Changing a nanobody against a TRAM domain-containing protein

The target is a TRAM domain-containing protein from a viral metagenome.

Target sequence: MKGDRIQVRAIRGKEGSIVSRLPDGKIVLFSKIDPLSANIKINDVVEGEIMYDTSKYIVLKPNTIISTTEPILLEGQLHLDADGSAFVNIEENSINEYRGAIEDGKKVRVEI

Starting nanobody, numbered sequentially along the chain: QVQLQESGGGLVAAGGSLRLSCAASGNTFGINIMGWYRQAPGKERELVASIDTGGSTYYADSVKGRFTISRDNAKNTVYLAMASLKPEDTAVYYCAAAEDPGFIDVRYFSEIVDYWGQGTQVTVSS

Predicted starting complex, target first:
């Protein structure tokens, strides 16, 4: 609600914008009147104050930007082949949210 | 509610110019960001330009330097002056508008669009 302090993780939005989302999927926009908003990068954790809360979106005033190496969690389906090999089909939407922070050929660890 | 009415589309030769207009009517209080999208056949709709009531603008890279968005706040009307038109500019052009309490940068327009026009065809012949 307006006045509340929250933490959100920055992700890629439409047209390459930098946004976030609440657990219910509601979009979080970073306030244009705070110059700190221009420094936010994908995968940063941002702590801020809710300035405006509508049925469609939240506008957040950033207070602290934390550049983080926290794991990006991706979801997909594990496939096991008869020859002992395995791969994971990762959902495109989860990859697209972090495009810019994920590189092709990155070594990853899978947890089940 | 808000209605958006585009005008000014048509057929034009490559290198030519067109000026699109879009008038907002109805309950326009709080309509602070307006802009233009386009959709070519077989392609997704893309943001072309946006403008707020204070005159801040955003342009897609593909049109920067050739297109100019402007606005008459008293008439709730947005304009797109298109110059040096190319065949790849051929598309249906849609006017769009968003409510904003004054905190939202024009770059976020795609995230918050509330109202769409019917579209006007622009065709650029070689």
């Amino acid at each position: 609600m307006k006045g509340d302090r929250i933490q959100v993780r920055a992700i890629r939005g439409k047209e390459g914008s930098i946004v976030s989302r609440l657990p219910d999927g509601k979009i979080v926009l970073f306030s244009k009147i705070d110059p700190l908003s221009a420094n936010i990068k994908i995968n940063d954790v941002v702590e801020g104050e809710i300035m405006y809360d509508t049925s469609k979106y939240i506008v957040l005033k950033p207070n602290t930007i934390i550049s983080t190496t926290e794991p990006i969690l991706l979801e997909g389906q594990l496939h096991l082949d008869a020859d002992g090999s395995a791969f994971v089909n990762i959902e495109e939407n989860s990859i697209n949210e972090y495009r810019g922070a994920i590189e092709d050929g990155k070594k990853v660890r899978v947890e089940i | 509610q808000v209605q958006l009415q585009e005008s000014g589309g048509g057929l034009v030769a490559a290198g030519g110019s067109l000026r699109l207009s879009c008038a907002a009517s109805g309950n326009t209080f709080g309509i602070n960001i307006m802009g233009w999208y386009r959709q070519a056949p077989g392609k997704e709709r893309e943001l072309v330009a946006s403008i707020d009531t204070g005159g801040s603008t955003y342009y897609a890279d593909s049109v920067k330097g050739r297109f100019t968005i402007s606005r008459d706040n008293a008439k709730n009307t947005v304009y797109l002056a298109m110059a040096s038109l190319k065949p790849e500019d051929t598309a249906v052009y849609y006017c769009a508008a968003a409510e904003d309490p004054g905190f939202i940068d024009v770059r976020y327009f795609s995230e918050i669009v509330d109202y769409w026009g019917q579209g006007t065809q622009v065709t650029v012949s070689s």

Every structure and binding outcome here is a prediction drawn from a modelled interface, and none is measured.

1. Problem: In what direction, if any, does I112K in the binder's CDR3 loop move predicted binding? Solution: Downward from the starting design, which remains the reference, the best design so far. I112 rests against target Y57, and its backbone hydrogen-bonds to target K56. The lysine cannot be placed reliably, so a poor match between its charge and this spot is only a guess.

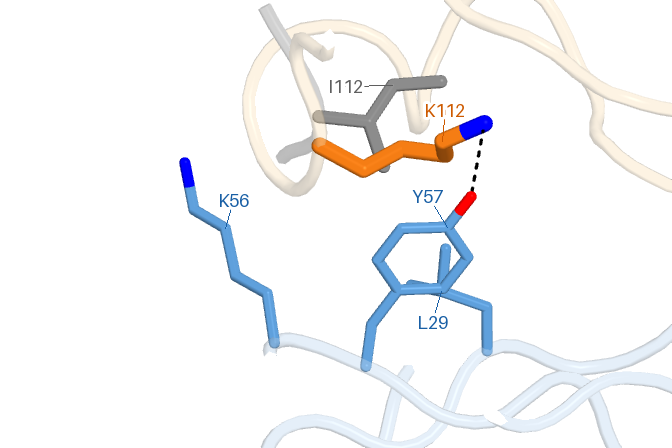
I112K beside target L29, K56 and Y57, with the old side chain gray, the new one orange and target residues blue. Dashes in these pictures mark polar contacts in a single prediction; the description keeps to bonds found in a majority of the models.

2. Problem: Where does the CDR3 mutant I104P land relative to the reference? Solution: On par in predicted binding, and it is not kept. I104 lies against target L29, Y57 and V59, whereas proline only grazes target K32. Binder D52 and F103 lose their bonds to that lysine, and binder P101 leaves target Y52. Binder Y108 gains a hydrogen bond to the target F30 backbone, but this hardly explains the even outcome.

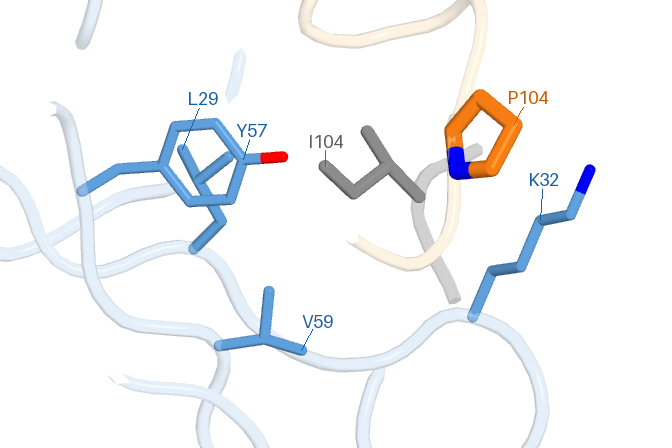
I104P with target L29, K32, Y57 and V59.

3. Problem: What happens to affinity when I112F is introduced into CDR3? Solution: Predicted affinity falls. Isoleucine's contacts with target K56 and Y57 give way to a phenylalanine whose position is uncertain. Since both a charged and an aromatic replacement fare worse, isoleucine's compact, branched shape may be what fits.

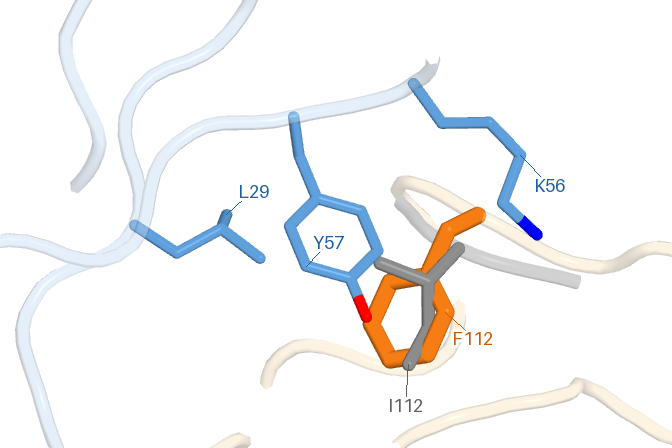
I112F with target L29, K56 and Y57.

4. Problem: Is the CDR3 mutant F103V worse at binding than the reference? Solution: No, it is predicted to be better and becomes the reference. Valine keeps the backbone-to-backbone hydrogen bond with target K32 and the contact with target I33, while trading target M51 for Y52 and V59. The smaller hydrophobic side chain probably settles more snugly into this patch.

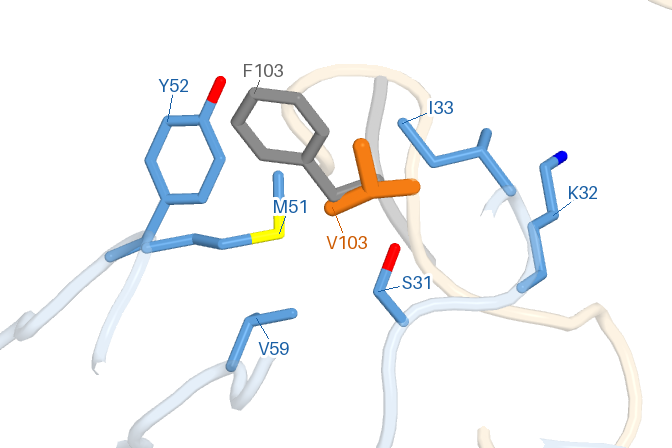
F103V with target K32, I33, M51, Y52 and V59.

5. Problem: How would you characterise the outcome of I104V in CDR3? Solution: Impaired binding is predicted. One carbon shorter, valine still reaches target L29 but no longer Y57 or V59, which suggests that reach matters here. Elsewhere, binder V103 loses target I33, while binder E111 picks up target L29.

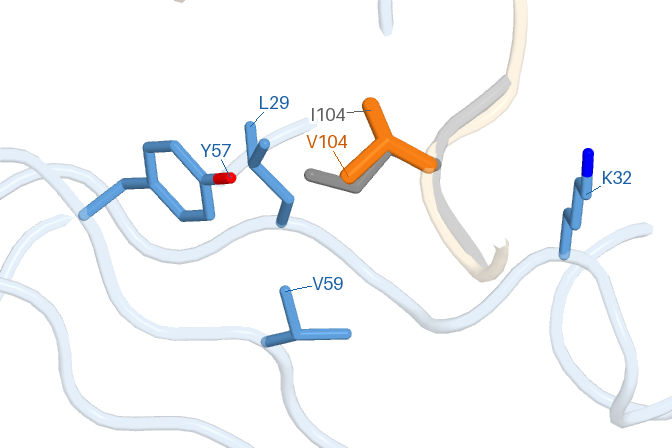
I104V with target L29, K32, Y57 and V59.

6. Problem: Which way, if at all, does Y58H in CDR2 move predicted binding? Solution: Upward, so it joins F103V in the reference. Tyrosine only brushes target E15, and histidine has no lasting target contact. Binder E111 gains a contact with target L29, so the benefit may be indirect; the contacts at position 58 do not explain it.

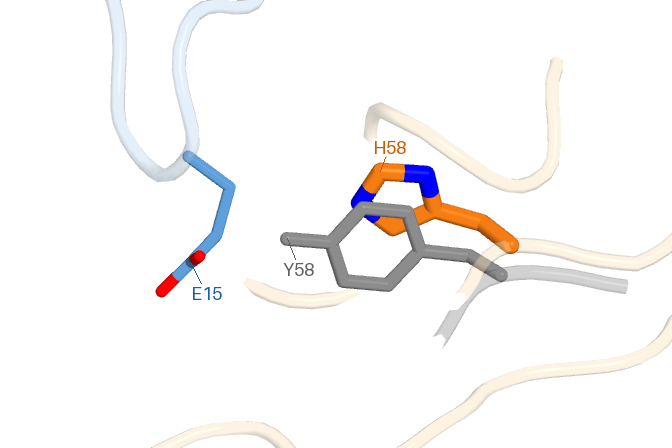
Y58H with target E15.

7. Problem: With Y58H in place, where does I104V land relative to the reference? Solution: Below it in predicted binding. Valine again holds target L29 and gives up Y57 and V59. The same loss in two backgrounds supports the idea that isoleucine's extra carbon helps span these three residues.

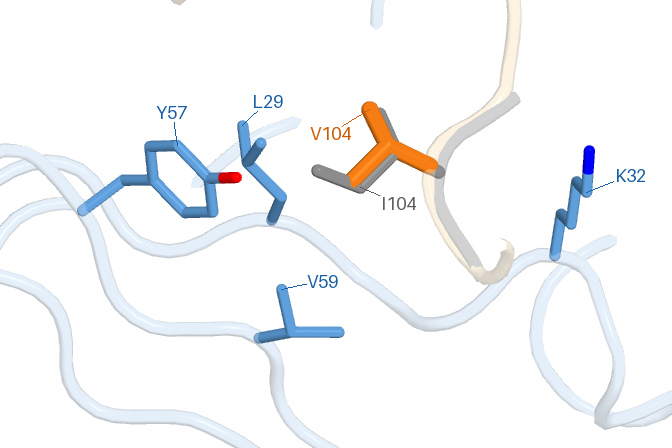
I104V with target L29, K32, Y57 and V59.

8. Problem: What happens to affinity when N32H is introduced into CDR1? Solution: Predicted affinity holds steady, and the change is not carried forward. Neither asparagine nor histidine touches the target consistently, which probably explains why the swap matters so little.

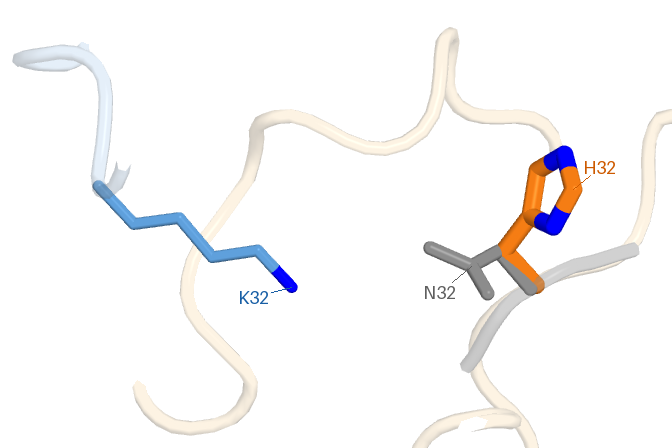
Binder change N32H with target K32.

9. Problem: Does the CDR3 mutant G102M bind worse than the reference? Solution: Yes, it is predicted to be worse. Glycine and methionine both merely skim target K32 and I33, so the added side chain earns no firm contact, and binder E111 loses target L29. Glycine may allow a loop shape that methionine makes harder to adopt.

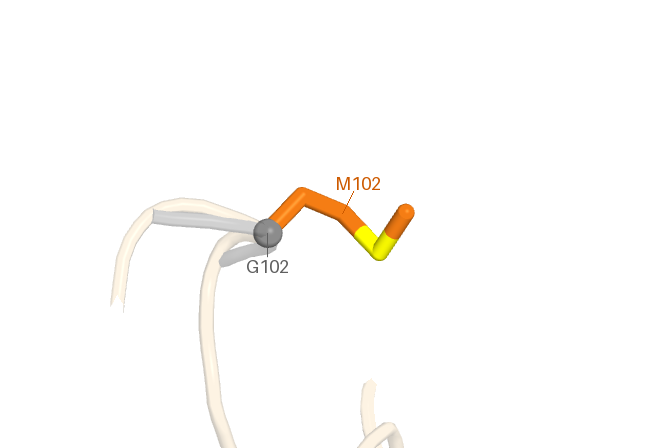
G102M, with no target residue near enough to be drawn.

10. Problem: How would you characterise the outcome of E111Y in CDR3? Solution: Greatly improved binding is predicted, and this mutant becomes the reference. Tyrosine retains glutamate's hydrogen bond to the target K14 backbone and its contacts with target K14, I27 and L29, then adds V19. An aromatic ring plausibly covers these largely nonpolar strand residues better than a carboxylate does. Binder H58 also now touches and hydrogen-bonds to target E15, while binder S110 loses target K14.

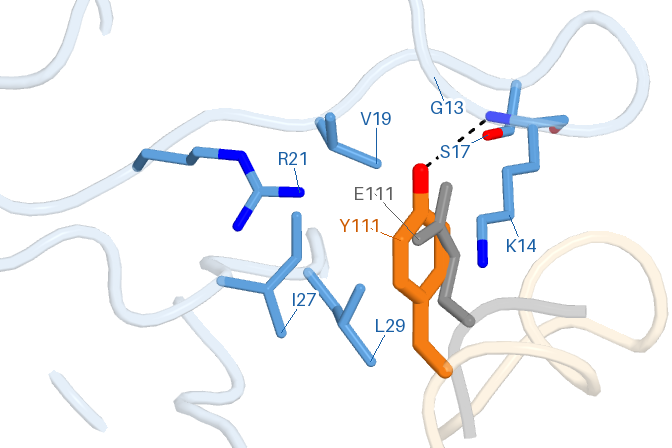
E111Y with target K14, V19, I27 and L29.

11. Problem: In what direction, if any, does Y111S move predicted binding? Solution: Sharply downward. Serine only grazes target I27, L29, K56 and Y57, losing tyrosine's close packing and its hydrogen bond to target K14. A hydroxyl on so short a side chain apparently cannot stand in for the ring's reach and surface.

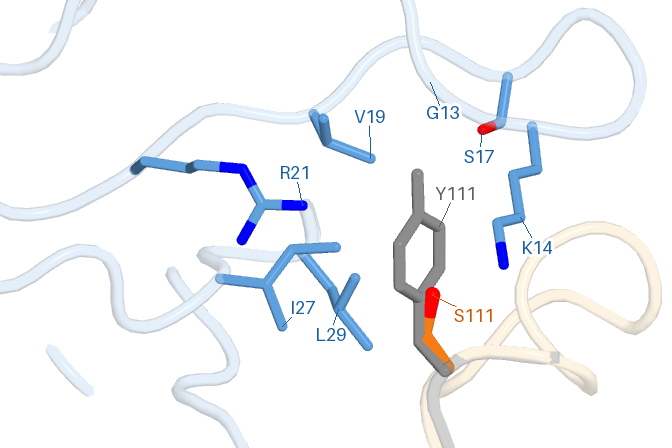
Y111S with target K14, V19, I27 and L29.

12. Problem: Where does the CDR3 mutant I104W land relative to the reference? Solution: Below it in predicted binding. Tryptophan keeps the contacts with target L29, Y57 and V59, and its backbone adds a hydrogen bond to target K32. However, binder P101 and V103 both lose target Y52, suggesting that the bulky ring fits only by displacing its neighbours.

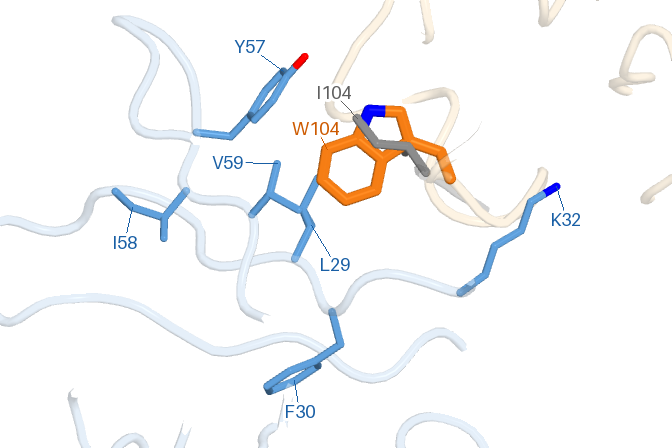
I104W with target L29, K32, Y57 and V59.

13. Problem: What happens to affinity when Y111R is introduced into CDR3? Solution: Predicted affinity falls steeply. Arginine still lies against target K14, I27 and L29, but loses V19 and the hydrogen bond to the K14 backbone. Its positive charge also sits near target K14 and R21, where repulsion is likely. A new hydrogen bond from binder R107 to the target G16 backbone does not make up the difference.

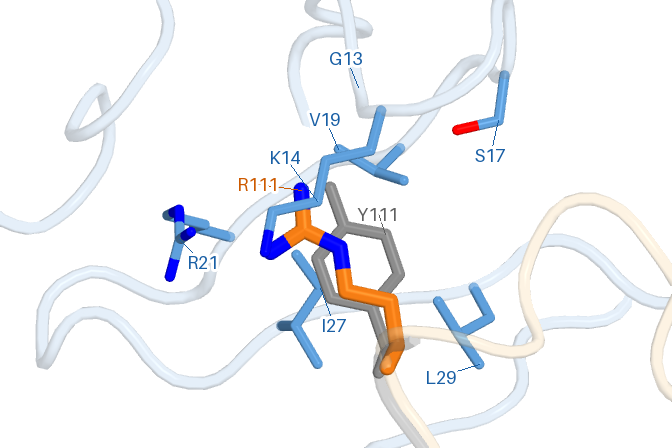
Y111R with target K14, V19, R21, I27 and L29.

14. Problem: Is the CDR3 mutant V103R worse at binding than the reference? Solution: Yes, the prediction is worse. Its backbone keeps the hydrogen bond with target K32 and adds one to S31, but valine's packing against target I33, Y52 and V59 is gone. Binder D52 loses its salt bridge, and binder I104 leaves target L29 and Y57. A long, charged side chain seems to unsettle this whole hydrophobic patch.

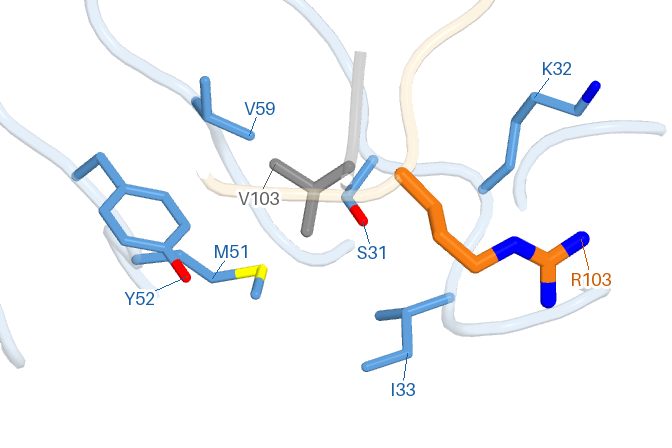
V103R with target S31, K32, I33, Y52 and V59.

15. Problem: How would you characterise the outcome of I104E in CDR3? Solution: Severely impaired binding is predicted. Glutamate abandons target L29, Y57 and V59 and only brushes K32 and I33, probably because burying a charge is costly. The loop's contacts shift: binder P101, G102 and V103 pick up target Y57, S31 and L29 respectively. Meanwhile V103 loses target I33 and Y52, and binder D52 loses its salt bridge.

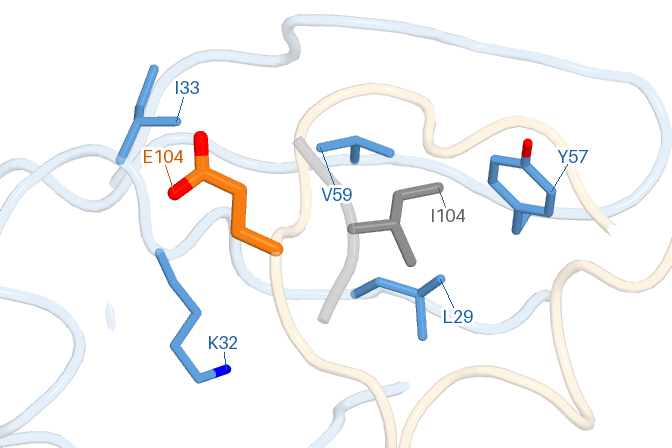
I104E with target L29, K32, I33, Y57 and V59.

16. Problem: Which way, if at all, does V113F in CDR3 move predicted binding? Solution: Far downward. Valine's backbone hydrogen-bonds to target K56, whereas phenylalanine scarcely reaches that residue. The larger side chain may push the backbone out of position, though one lost bond may not account for so large a drop.

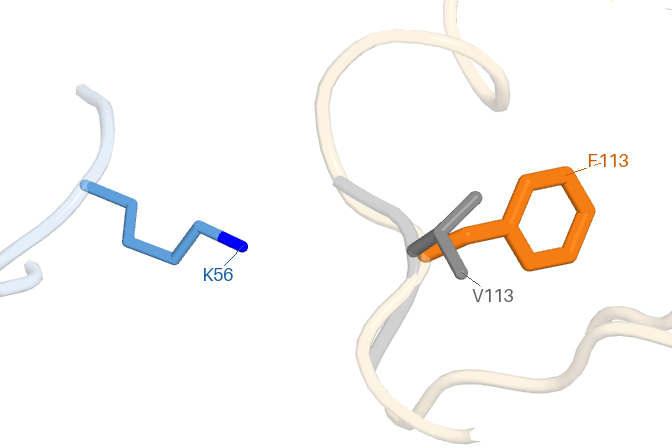
V113F with target K56.

17. Problem: Where does the CDR2 mutant D52E land relative to the reference? Solution: On par in predicted binding, so D52 stays. Both acids form a salt bridge with target K32, whose flexible side chain can presumably accommodate the extra length.

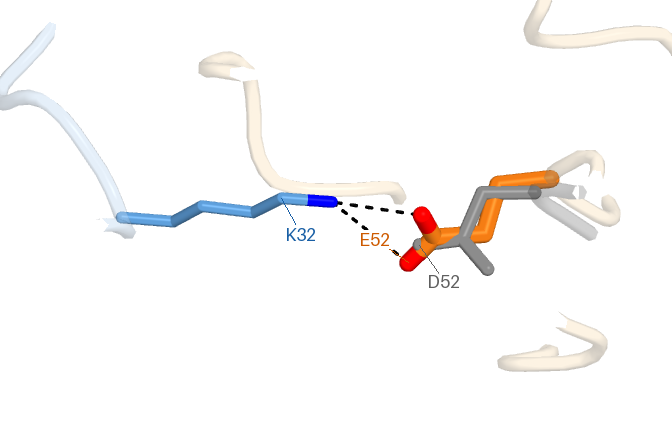
D52E with target K32.

18. Problem: What happens to affinity when Y108F is introduced into CDR3? Solution: Predicted affinity falls. The ring still rests on target S17, V19 and L29, but without the hydroxyl it loses the hydrogen bonds to the backbone of target I18 and F30. With packing preserved, those missing bonds are the likely cause.

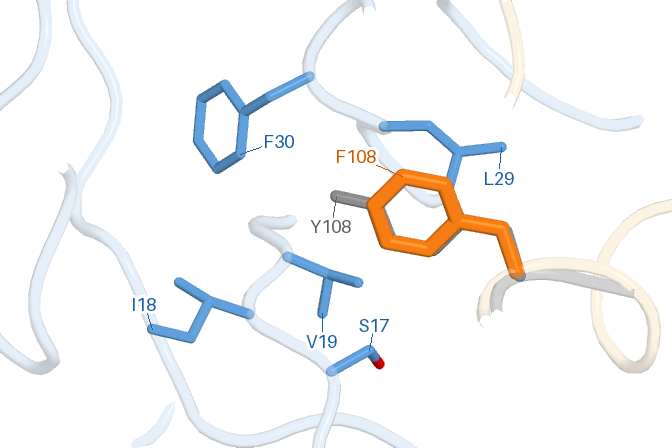
Y108F with target S17, I18, V19, L29 and F30.

The best design overall is F103V+Y58H+E111Y. It is predicted to bind far better than the starting nanobody, and its interface is modelled with confidence.

Final sequence: QVQLQESGGGLVAAGGSLRLSCAASGNTFGINIMGWYRQAPGKERELVASIDTGGSTHYADSVKGRFTISRDNAKNTVYLAMASLKPEDTAVYYCAAAEDPGVIDVRYFSYIVDYWGQGTQVTVSS

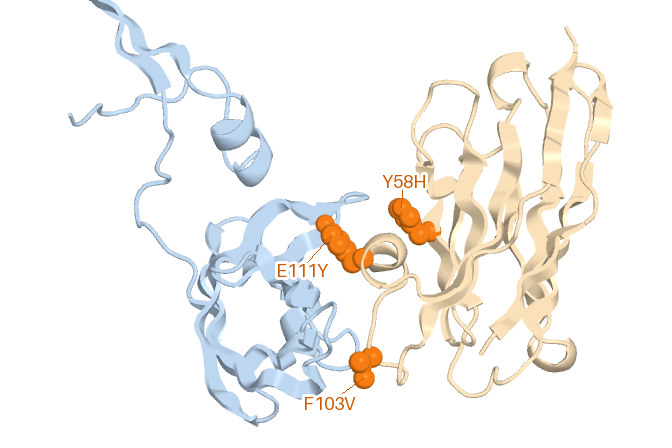
The final complex, with the target pale blue, the binder pale orange and the side chains that differ from the start as orange spheres.

The predictions favor a binder whose CDR3 covers the target's nonpolar strand surface and hydrogen-bonds to its backbone. Tyrosine suits binder positions 108 and 111, where the rings meet target V19 and L29 and hydrogen bonds reach target I18, F30 and K14. Valine is preferred at 103, against target I33, Y52 and V59. At 104, isoleucine spans target L29, Y57 and V59; of the replacements tried, only proline matches it, with different contacts.

Around this core, the predictions favor keeping binder G102, along with the compact, branched I112 and V113 beside target K56. Either acid serves at binder position 52 opposite target K32, and histidine is preferred to tyrosine at 58, near target E15. They disfavor charge in the hydrophobic patch at 103 and 104, positive charge at 111 near target K14 and R21, extra bulk at 102, 104, 112 or 113, and trimming that sacrifices reach at 104 or 111 or the hydroxyl at 108.